Target, an acylphosphatase-like domain-containing protein from Methylobacteriaceae: MKPTDDSTVETAEIQIRGRIDAEAFREFVSLYSRRLDLQGECELVDVDALTIVVRGRKALVAMLATACSLGPARSMVHDIRISVRPNDPSSLRQQSRAPDSY

Starting binder, a 119-residue nanobody (VHH): QVQLVESGGGLVQAGGSLRLSCAASGIILRSSEVGWYRQAPGKERELVAGISSEDDETYYADSVKGRFTISRDNAKNTVYLQMNSLKPEDTAVYYCAANDISSPVSVYWGQGTQVTVSS

Predicted starting complex, target first:
Amino acid sequence: MKPTDDSTVETAEIQIRGRIDAEAFREFVSLYSRRLDLQGECELVDVDALTIVVRGRKALVAMLATACSLGPARSMVHDIRISVRPNDPSSLRQQSRAPDSY
Amino acid sequence: QVQLVESGGGLVQAGGSLRLSCAASGIILRSSEVGWYRQAPGKERELVAGISSEDDETYYADSVKGRFTISRDNAKNTVYLQMNSLKPEDTAVYYCAANDISSPVSVYWGQGTQVTVSS
């Protein structure tokens, strides 16, 4: 994984809602971030919401988000959103696609 | 309607091989991030292998590197997990999952296929 290939390396926010065990989730994110060569930080926003700020390759960010849909034991995730932090105007288009899947 | 259907599980002796398939309908796997996960009794579900929506980028957990291979057949809308040199600790229900990389993220899970490795 080469840090100089900025076309595929982005900073994203993964916004997770559900029943969150913050300690377990922080450890989960730390472990997956290391395994996937991601630079990720976890913040508890509320008892039912968590934001992960992560930098890395887009595909690996998506795989982290997939893992988070189940989360660690004692957590129940109901909703996940990813938004990309821009230096790219195209990142704003993600808000226009909001399927109600669970 | 999105469906992911795993198949190919079963009972196998240690050292043996199995090939799992994840066939999809209602979603195009070429444009999805797809992973194989496994869950043993009493344990959390863990990522085993992943394949990106872009060309051949793959990920493997350290415990399976060199033994498992993930691949995609776009014509059949199917992702495979070739499992070689199986060990009793590989015993688990194996699930495929696809991440439709829209926002909000839509994650689809299969029902799982049992793999049992006997010593």

The site centred on a largely nonpolar helical surface of the target, including Ala59, Ala62, Met63, Thr66 and Leu70. It was bordered by helical Tyr32 and Leu36, a loop at Pro72 and Ala73, and strands bearing Arg57 and Ile80 to Ile82. The nanobody's framework residues Tyr37, Arg45, Leu47 and Trp109 lay against the helices, its CDR2 reached Leu36 and Arg57, and its CDR3 spanned from Thr66 to Ile82. Residues were numbered sequentially along each chain, not by an antibody scheme. All structures and binding outcomes were predicted rather than measured.

The first candidate changed binder serine 103 to aspartate and was predicted to bind the target less well than the starting design. This CDR3 serine had hydrogen-bonded to the backbone of target Ile82, whereas the mutant could not be placed reliably. A carboxylate may have been a poor substitute for a small, neutral hydroxyl beside the strand. The starting design remained the current lead.

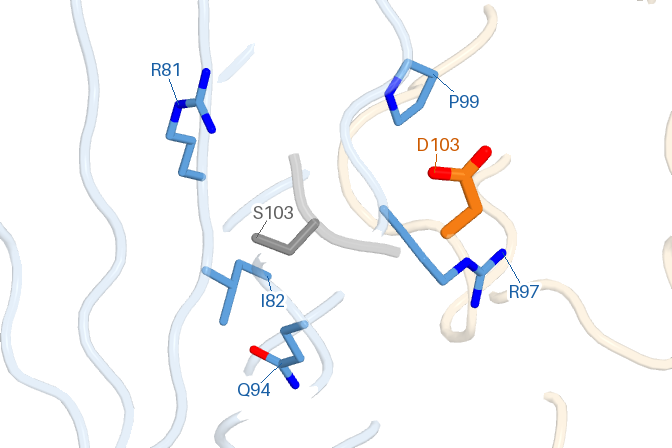
Serine 103 (gray) to aspartate (orange), overlaid on the earlier pose, with target residues including Arg81 and Ile82 in blue. Each close-up shows one of several predicted models, with close polar atoms joined by dashes; only those that persist from model to model count as bonds in the text.

When isoleucine 51 was mutated to valine, modelled binding dropped. This CDR2 isoleucine had only grazed target Met63, yet removing a methylene left the complex without a dependable arrangement. So marginal a contact did not explain the loss, and the mutation was discarded.

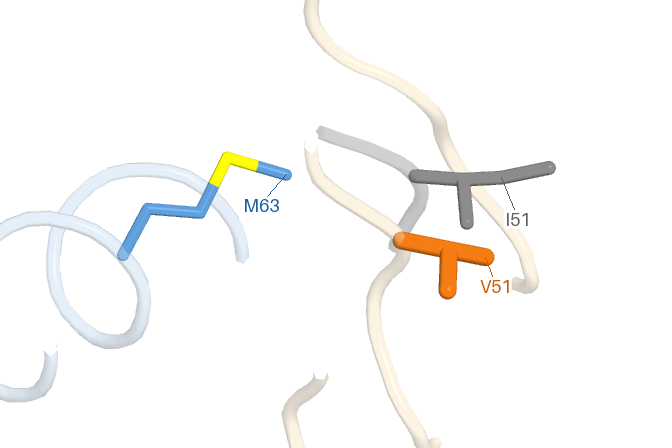
Isoleucine 51 to valine, with target Met63.

Predicted binding after mutation of serine 52 to alanine was weaker. The serine, also in CDR2, had sat at the fringe of target Ala59 and Met63, and the alanine variant had no well-defined binding mode. The hydroxyl may have helped to shape the loop, and serine was retained.

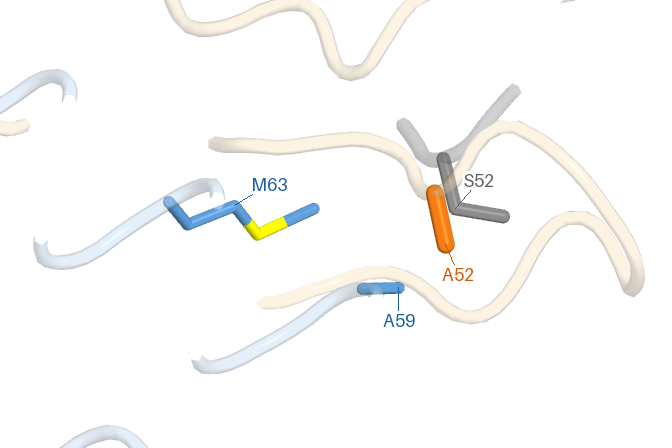
Serine 52 to alanine, with target Ala59 and Met63.

With serine 106 changed to methionine, the binder was expected to bind less strongly. This CDR3 serine had made no persistent contact with the target, and the mutant's placement was uncertain. The contacts offered no explanation, and the current lead was unchanged.

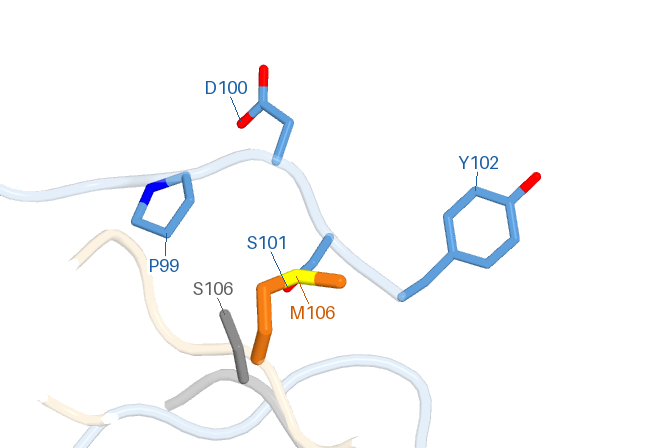
Serine 106 to methionine, overlaid on the earlier pose, with target Pro99, Asp100, Ser101 and Tyr102.

Next to the current lead, the aspartate 100 to tyrosine candidate was predicted to bind better. Neither residue engaged the target steadily from this CDR3 position, but contacts appeared in the framework. Binder Tyr37 hydrogen-bonded to the backbone of target Met63, the backbone of binder Arg45 bonded to target Tyr32, and binder Leu47 met target Leu36. The benefit was probably indirect, perhaps a change in CDR3 that let the framework settle more closely. This candidate became the current lead.

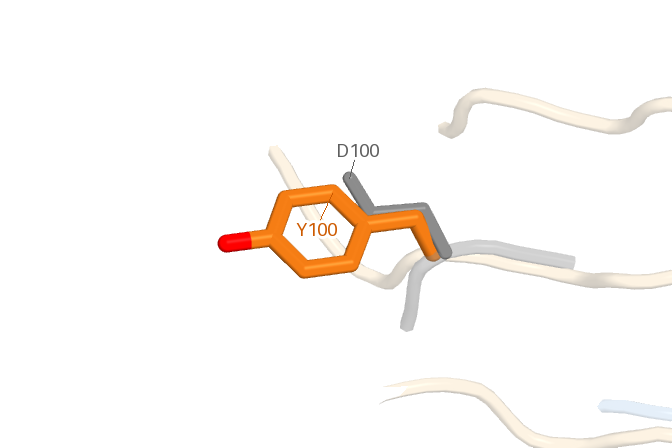
Aspartate 100 to tyrosine, with no target residue near enough to be drawn.

On mutation of isoleucine 51 to tyrosine, computed binding fell sharply. The light touch on target Met63 gave way to a complex that could not be modelled with confidence. Since both the smaller valine and the larger tyrosine had fared worse, isoleucine, which was kept, may have provided a close fit supporting CDR2.

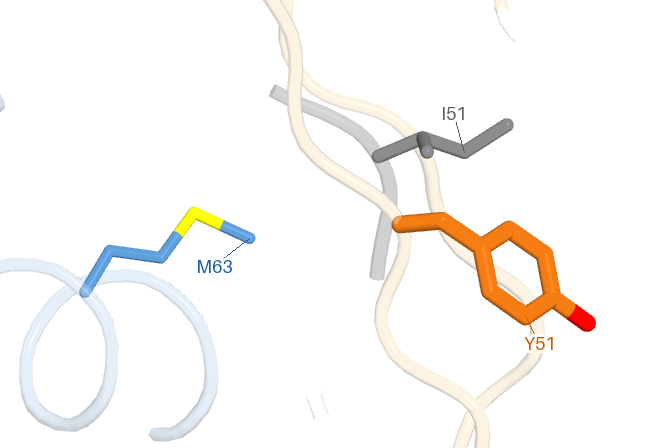
Isoleucine 51 to tyrosine, with target Met63.

Modelled binding after mutation of proline 104 to glycine was about the same. The CDR3 proline had rested on target Arg81, while glycine only brushed Ile82, and the binder shifted. Binder Asn99 gained packing against target Ala62, but binder Val105 lost its backbone hydrogen bond and packing with Ile80, and binder Tyr59 lost a hydrogen bond to the Arg35 backbone. The shifted pose apparently compensated for these losses, but the mutation was not carried forward.

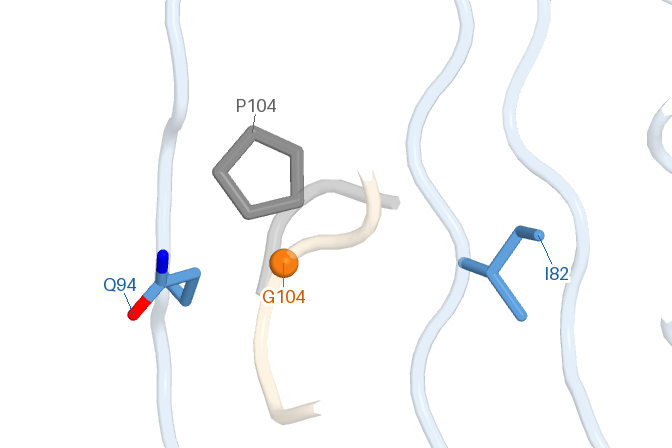
Proline 104 to glycine, with the earlier binder overlaid on the new pose beside target Ile82 and Gln94.

With isoleucine 101 changed to arginine, the binder was expected to bind more strongly. The CDR3 isoleucine had lain against target Ala62. Arginine instead formed a salt bridge with target Glu10, hydrogen-bonded to the Lys58 backbone and packed against Lys58 and Ile82. Binder Asn99 took up contact with Ala62, and binder Pro104 with target Asp79. A long aliphatic stem ending in a positive charge appeared to suit this nonpolar patch with an acidic rim, and the mutation was adopted.

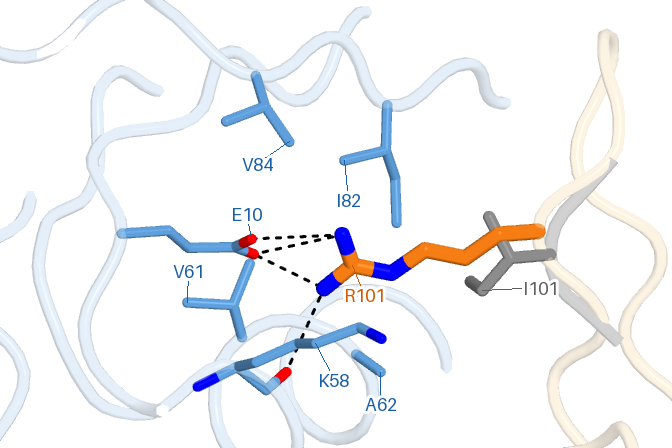
Isoleucine 101 to arginine, with target residues including Glu10, Lys58, Ala62 and Ile82.

Compared with the current lead, the valine 107 to isoleucine candidate bound better in the prediction. Both side chains rested on target Thr66 and Ser69 from CDR3, so the added methylene probably filled the same space more snugly. Although binder Val105 lost a contact with target Arg81, this candidate became the current lead.

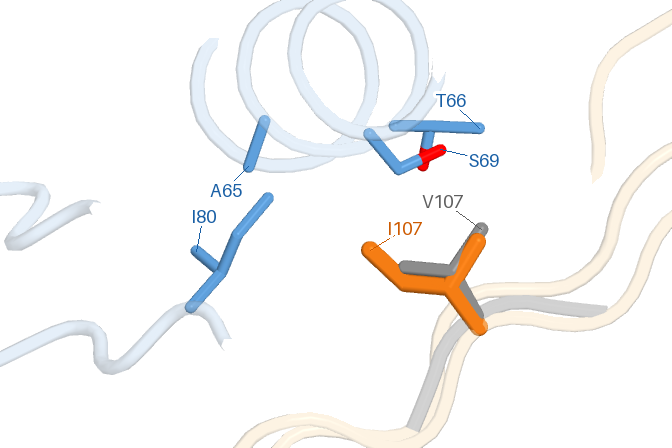
Valine 107 to isoleucine, with target Ala65, Thr66, Ser69 and Ile80.

When glutamate 54 was mutated to isoleucine, modelled binding dropped steeply. The CDR2 glutamate had had no stable partner on the target, whereas isoleucine lay against target Lys58, and binder Val105 regained target Arg81. These added contacts did not account for the result. Removing a negative charge near Lys58, or leaving a hydrophobic group partly exposed, may have been costly, and the mutation was rejected.

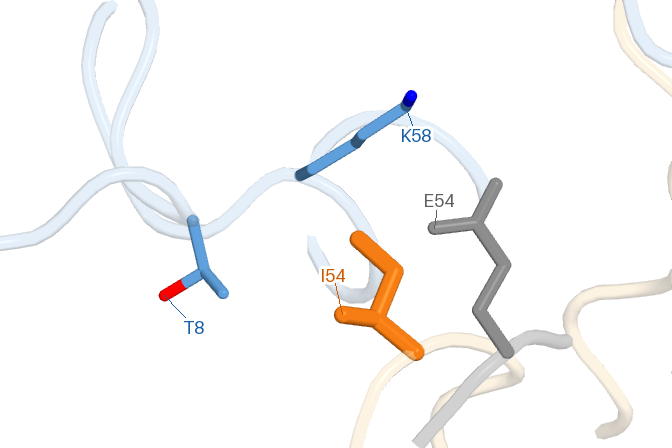
Glutamate 54 to isoleucine, with target Thr8 and Lys58.

Computed binding after mutation of valine 105 to alanine was weaker. Alanine preserved the main-chain hydrogen bond between CDR3 and target Ile80 but gave up the packing against Ile80 and Ile82. A new hydrogen bond from binder Glu57 to target Thr8 and contact between binder Ile107 and Ile80 did not compensate. The strand's isoleucines seemed to need more nonpolar cover than a methyl group supplied, and valine stayed.

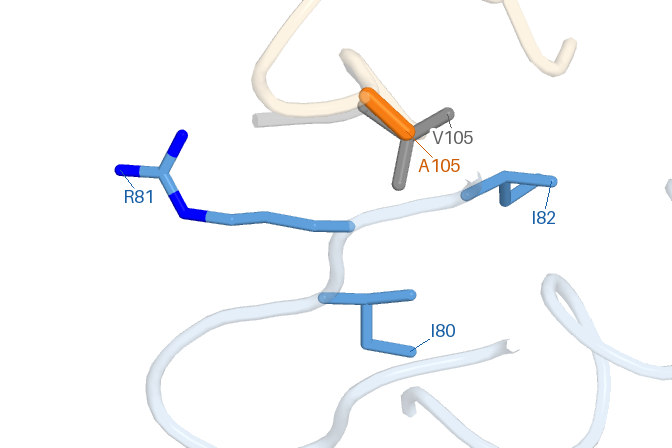
Valine 105 to alanine, with target Ile80, Arg81 and Ile82.

With tyrosine 59 changed to tryptophan, the binder was predicted to bind more strongly. In the current lead, this CDR2 tyrosine had contacted target Arg57, Ala59 and Leu60. Tryptophan lay across target Leu36 and Leu60, and binder Val105 recovered its contact with Arg81. The broader, more hydrophobic indole plausibly matched the leucines better, and it was carried forward.

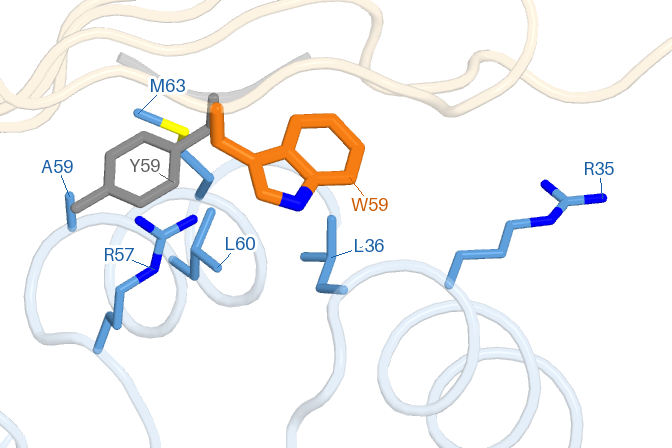
Tyrosine 59 to tryptophan, with target residues including Leu36, Arg57, Ala59 and Leu60.

Relative to the current lead, the isoleucine 107 to methionine candidate was predicted to bind far worse. Isoleucine had sat against target Thr66 and Ser69, but no trustworthy pose emerged with methionine. Valine and isoleucine both branch at the beta carbon, which suggested that this spot preferred a compact, constrained side chain to a long, flexible one. Isoleucine was retained.

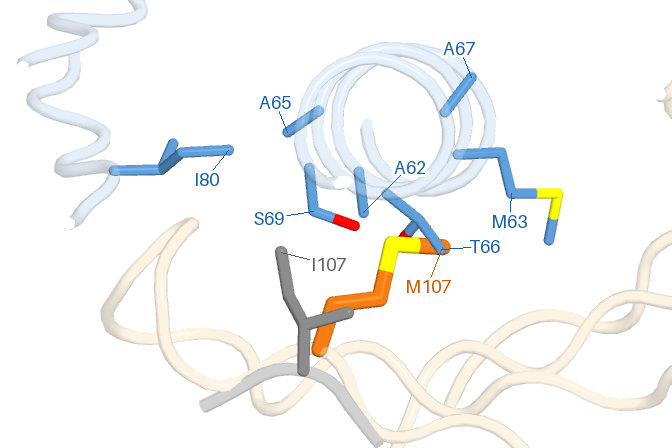
Isoleucine 107 to methionine, overlaid on the earlier pose, with target residues including Thr66, Ser69 and Ile80.

On mutation of tryptophan 59 to glutamate, computed binding fell greatly. Glutamate formed a salt bridge with target Arg57 and touched Arg57 and Leu60, but left Leu36. Binder Glu46 also paired with target Arg35, while binder Glu33 lost contact with Ala59 and the backbone of binder Leu47 lost its hydrogen bond to Tyr32. The new charge pairs apparently could not replace aromatic cover of the leucines, and the current lead stood.

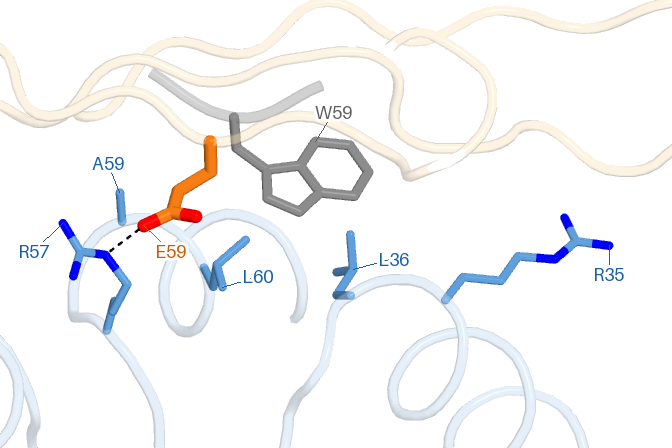
Tryptophan 59 to glutamate, with target residues including Leu36, Arg57 and Leu60.

Predicted binding after mutation of asparagine 99 to tyrosine was stronger. The CDR3 asparagine had touched target Ala62 and hydrogen-bonded to its backbone and to Thr66, whereas tyrosine packed against Ala62, Ala65 and Ile82. In the framework, Glu44 gained contact with target Pro72 and a hydrogen bond to the Ala73 backbone, and Glu46 formed a salt bridge with target Arg35. In CDR3, Arg101 lost its packing against target Ile82, Ser103 its hydrogen bond to Arg81, and Val105 its backbone bond to Ile80. Burial of the ring between helix and strand, together with the framework gains, probably outweighed these losses. The candidate became the current lead.

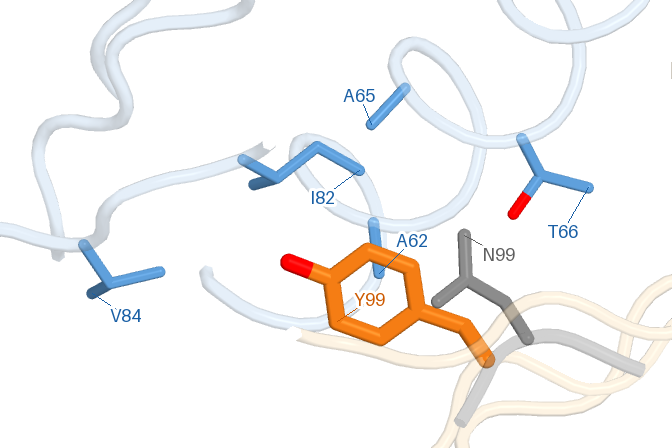
Asparagine 99 to tyrosine, with target Ala62, Ala65, Thr66, Ile82 and Val84.

With threonine 58 changed to asparagine, the binder was expected to bind about as strongly as before. Neither CDR2 residue held a lasting contact with the target. Target Arg57 gained a salt bridge with binder Asp55 and a hydrogen bond with the backbone of binder Glu57, but such polar contacts may have done little more than replace those with water. The mutation was not adopted.

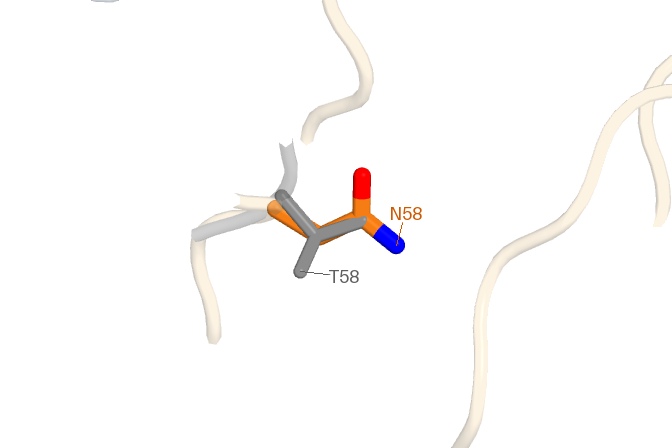
Threonine 58 to asparagine, with no target residue near enough to be drawn.

Next to the current lead, the glycine 35 to phenylalanine candidate bound far worse in the model. This CDR1 glycine had scarcely reached target Met63, while phenylalanine pressed against Ala62, Met63 and Thr66, and binder Trp59 also met Met63. However, binder Glu46 lost its salt bridge with target Arg35, and binder Leu47 its backbone hydrogen bond to Tyr32. The ring may have wedged the framework away from the target, and it was rejected.

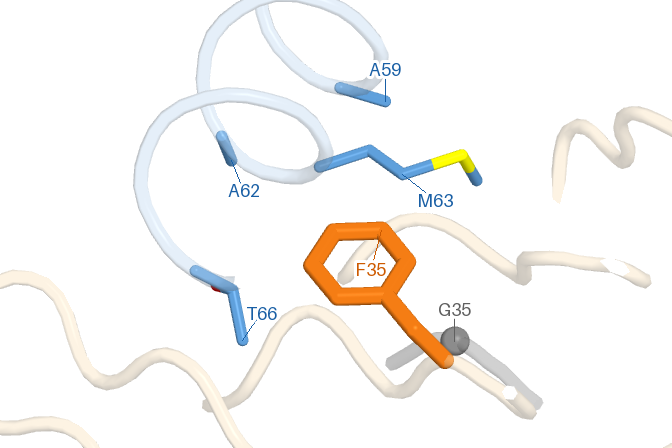
Glycine 35 to phenylalanine, with target Ala59, Ala62, Met63 and Thr66.

When glycine 35 was mutated to asparagine, modelled binding dropped. Asparagine only skimmed target Ala62, Met63 and Thr66. Binder Trp59 gained contact with Met63, and binder Val105 a main-chain hydrogen bond with Ile82, but framework Arg45 and Leu47 lost their backbone bonds to target Tyr32, and Glu46 its bridge to Arg35. The resemblance to phenylalanine suggested that even a modest side chain disturbed the framework's approach, and glycine was kept.

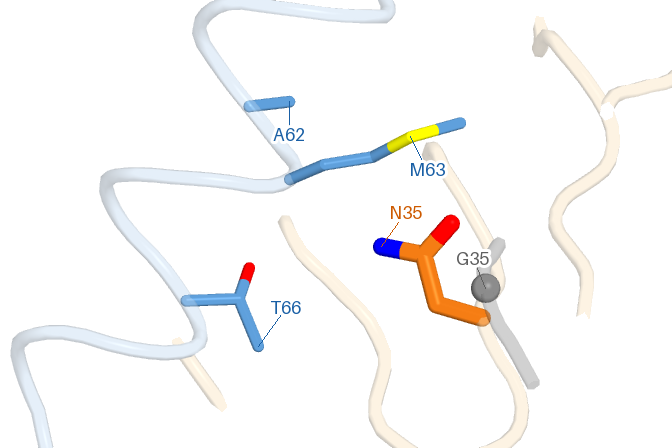
Glycine 35 to asparagine, with target Ala62, Met63 and Thr66.

Computed binding after mutation of tryptophan 59 to arginine was weaker. Arginine maintained contact with target Leu60 but not Leu36. Tyrosine, glutamate and arginine had each lacked the Leu36 contact in their comparisons with tryptophan, supporting the inference that spanning both leucines mattered. The current lead was unchanged.

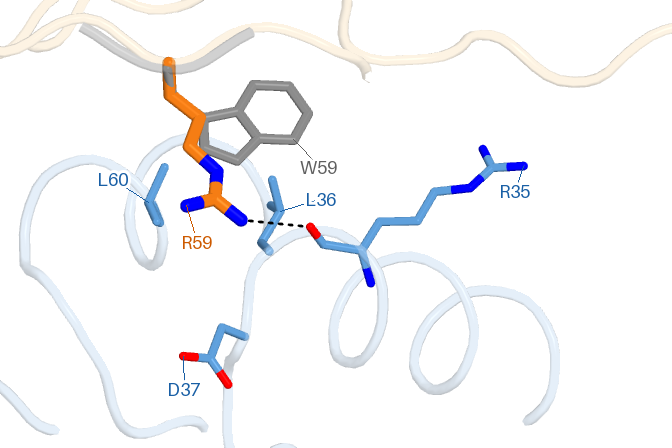
Tryptophan 59 to arginine, with target Arg35, Leu36, Asp37 and Leu60.

The best design overall combined tyrosine 59 to tryptophan, asparagine 99 to tyrosine, aspartate 100 to tyrosine, isoleucine 101 to arginine and valine 107 to isoleucine. It was predicted to bind far better than the starting design, and its interface was modelled with confidence.

Final binder: QVQLVESGGGLVQAGGSLRLSCAASGIILRSSEVGWYRQAPGKERELVAGISSEDDETWYADSVKGRFTISRDNAKNTVYLQMNSLKPEDTAVYYCAAYYRSSPVSIYWGQGTQVTVSS

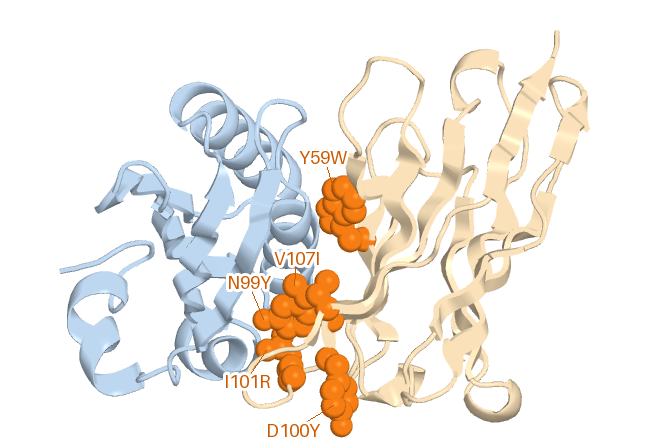
The final complex, with the target in pale blue, the binder in pale orange and the mutated side chains as orange spheres.

Taken together, the predictions favored a binder that covered the target's nonpolar surface with well-fitted side chains. These were tryptophan at 59 across target Leu36 and Leu60, tyrosine at 99 against Ala62, Ala65 and Ile82, valine at 105 on Ile82, and isoleucine at 107 against Thr66 and Ser69. They also favored arginine at 101, within reach of target Glu10, and tyrosine over aspartate at 100, apparently for indirect reasons. The binder's framework carried much of the remaining interface through Tyr37, Glu44 to Leu47 and Trp109, supported by binder Glu33 against target Ala59 and Ala62 and by binder Glu57 paired with Arg57.

The predictions disfavored added bulk at binder Gly35, either charge at 59, a hydrophobic replacement for Glu54, a shortened side chain at 105 and methionine at 107. They also preferred the binder's original Ile51, Ser52, Ser103 and Ser106 to the replacements tested. Additional contacts alone were a poor guide to modelled binding, particularly when they came at the expense of the framework's hydrogen bonds to target Tyr32.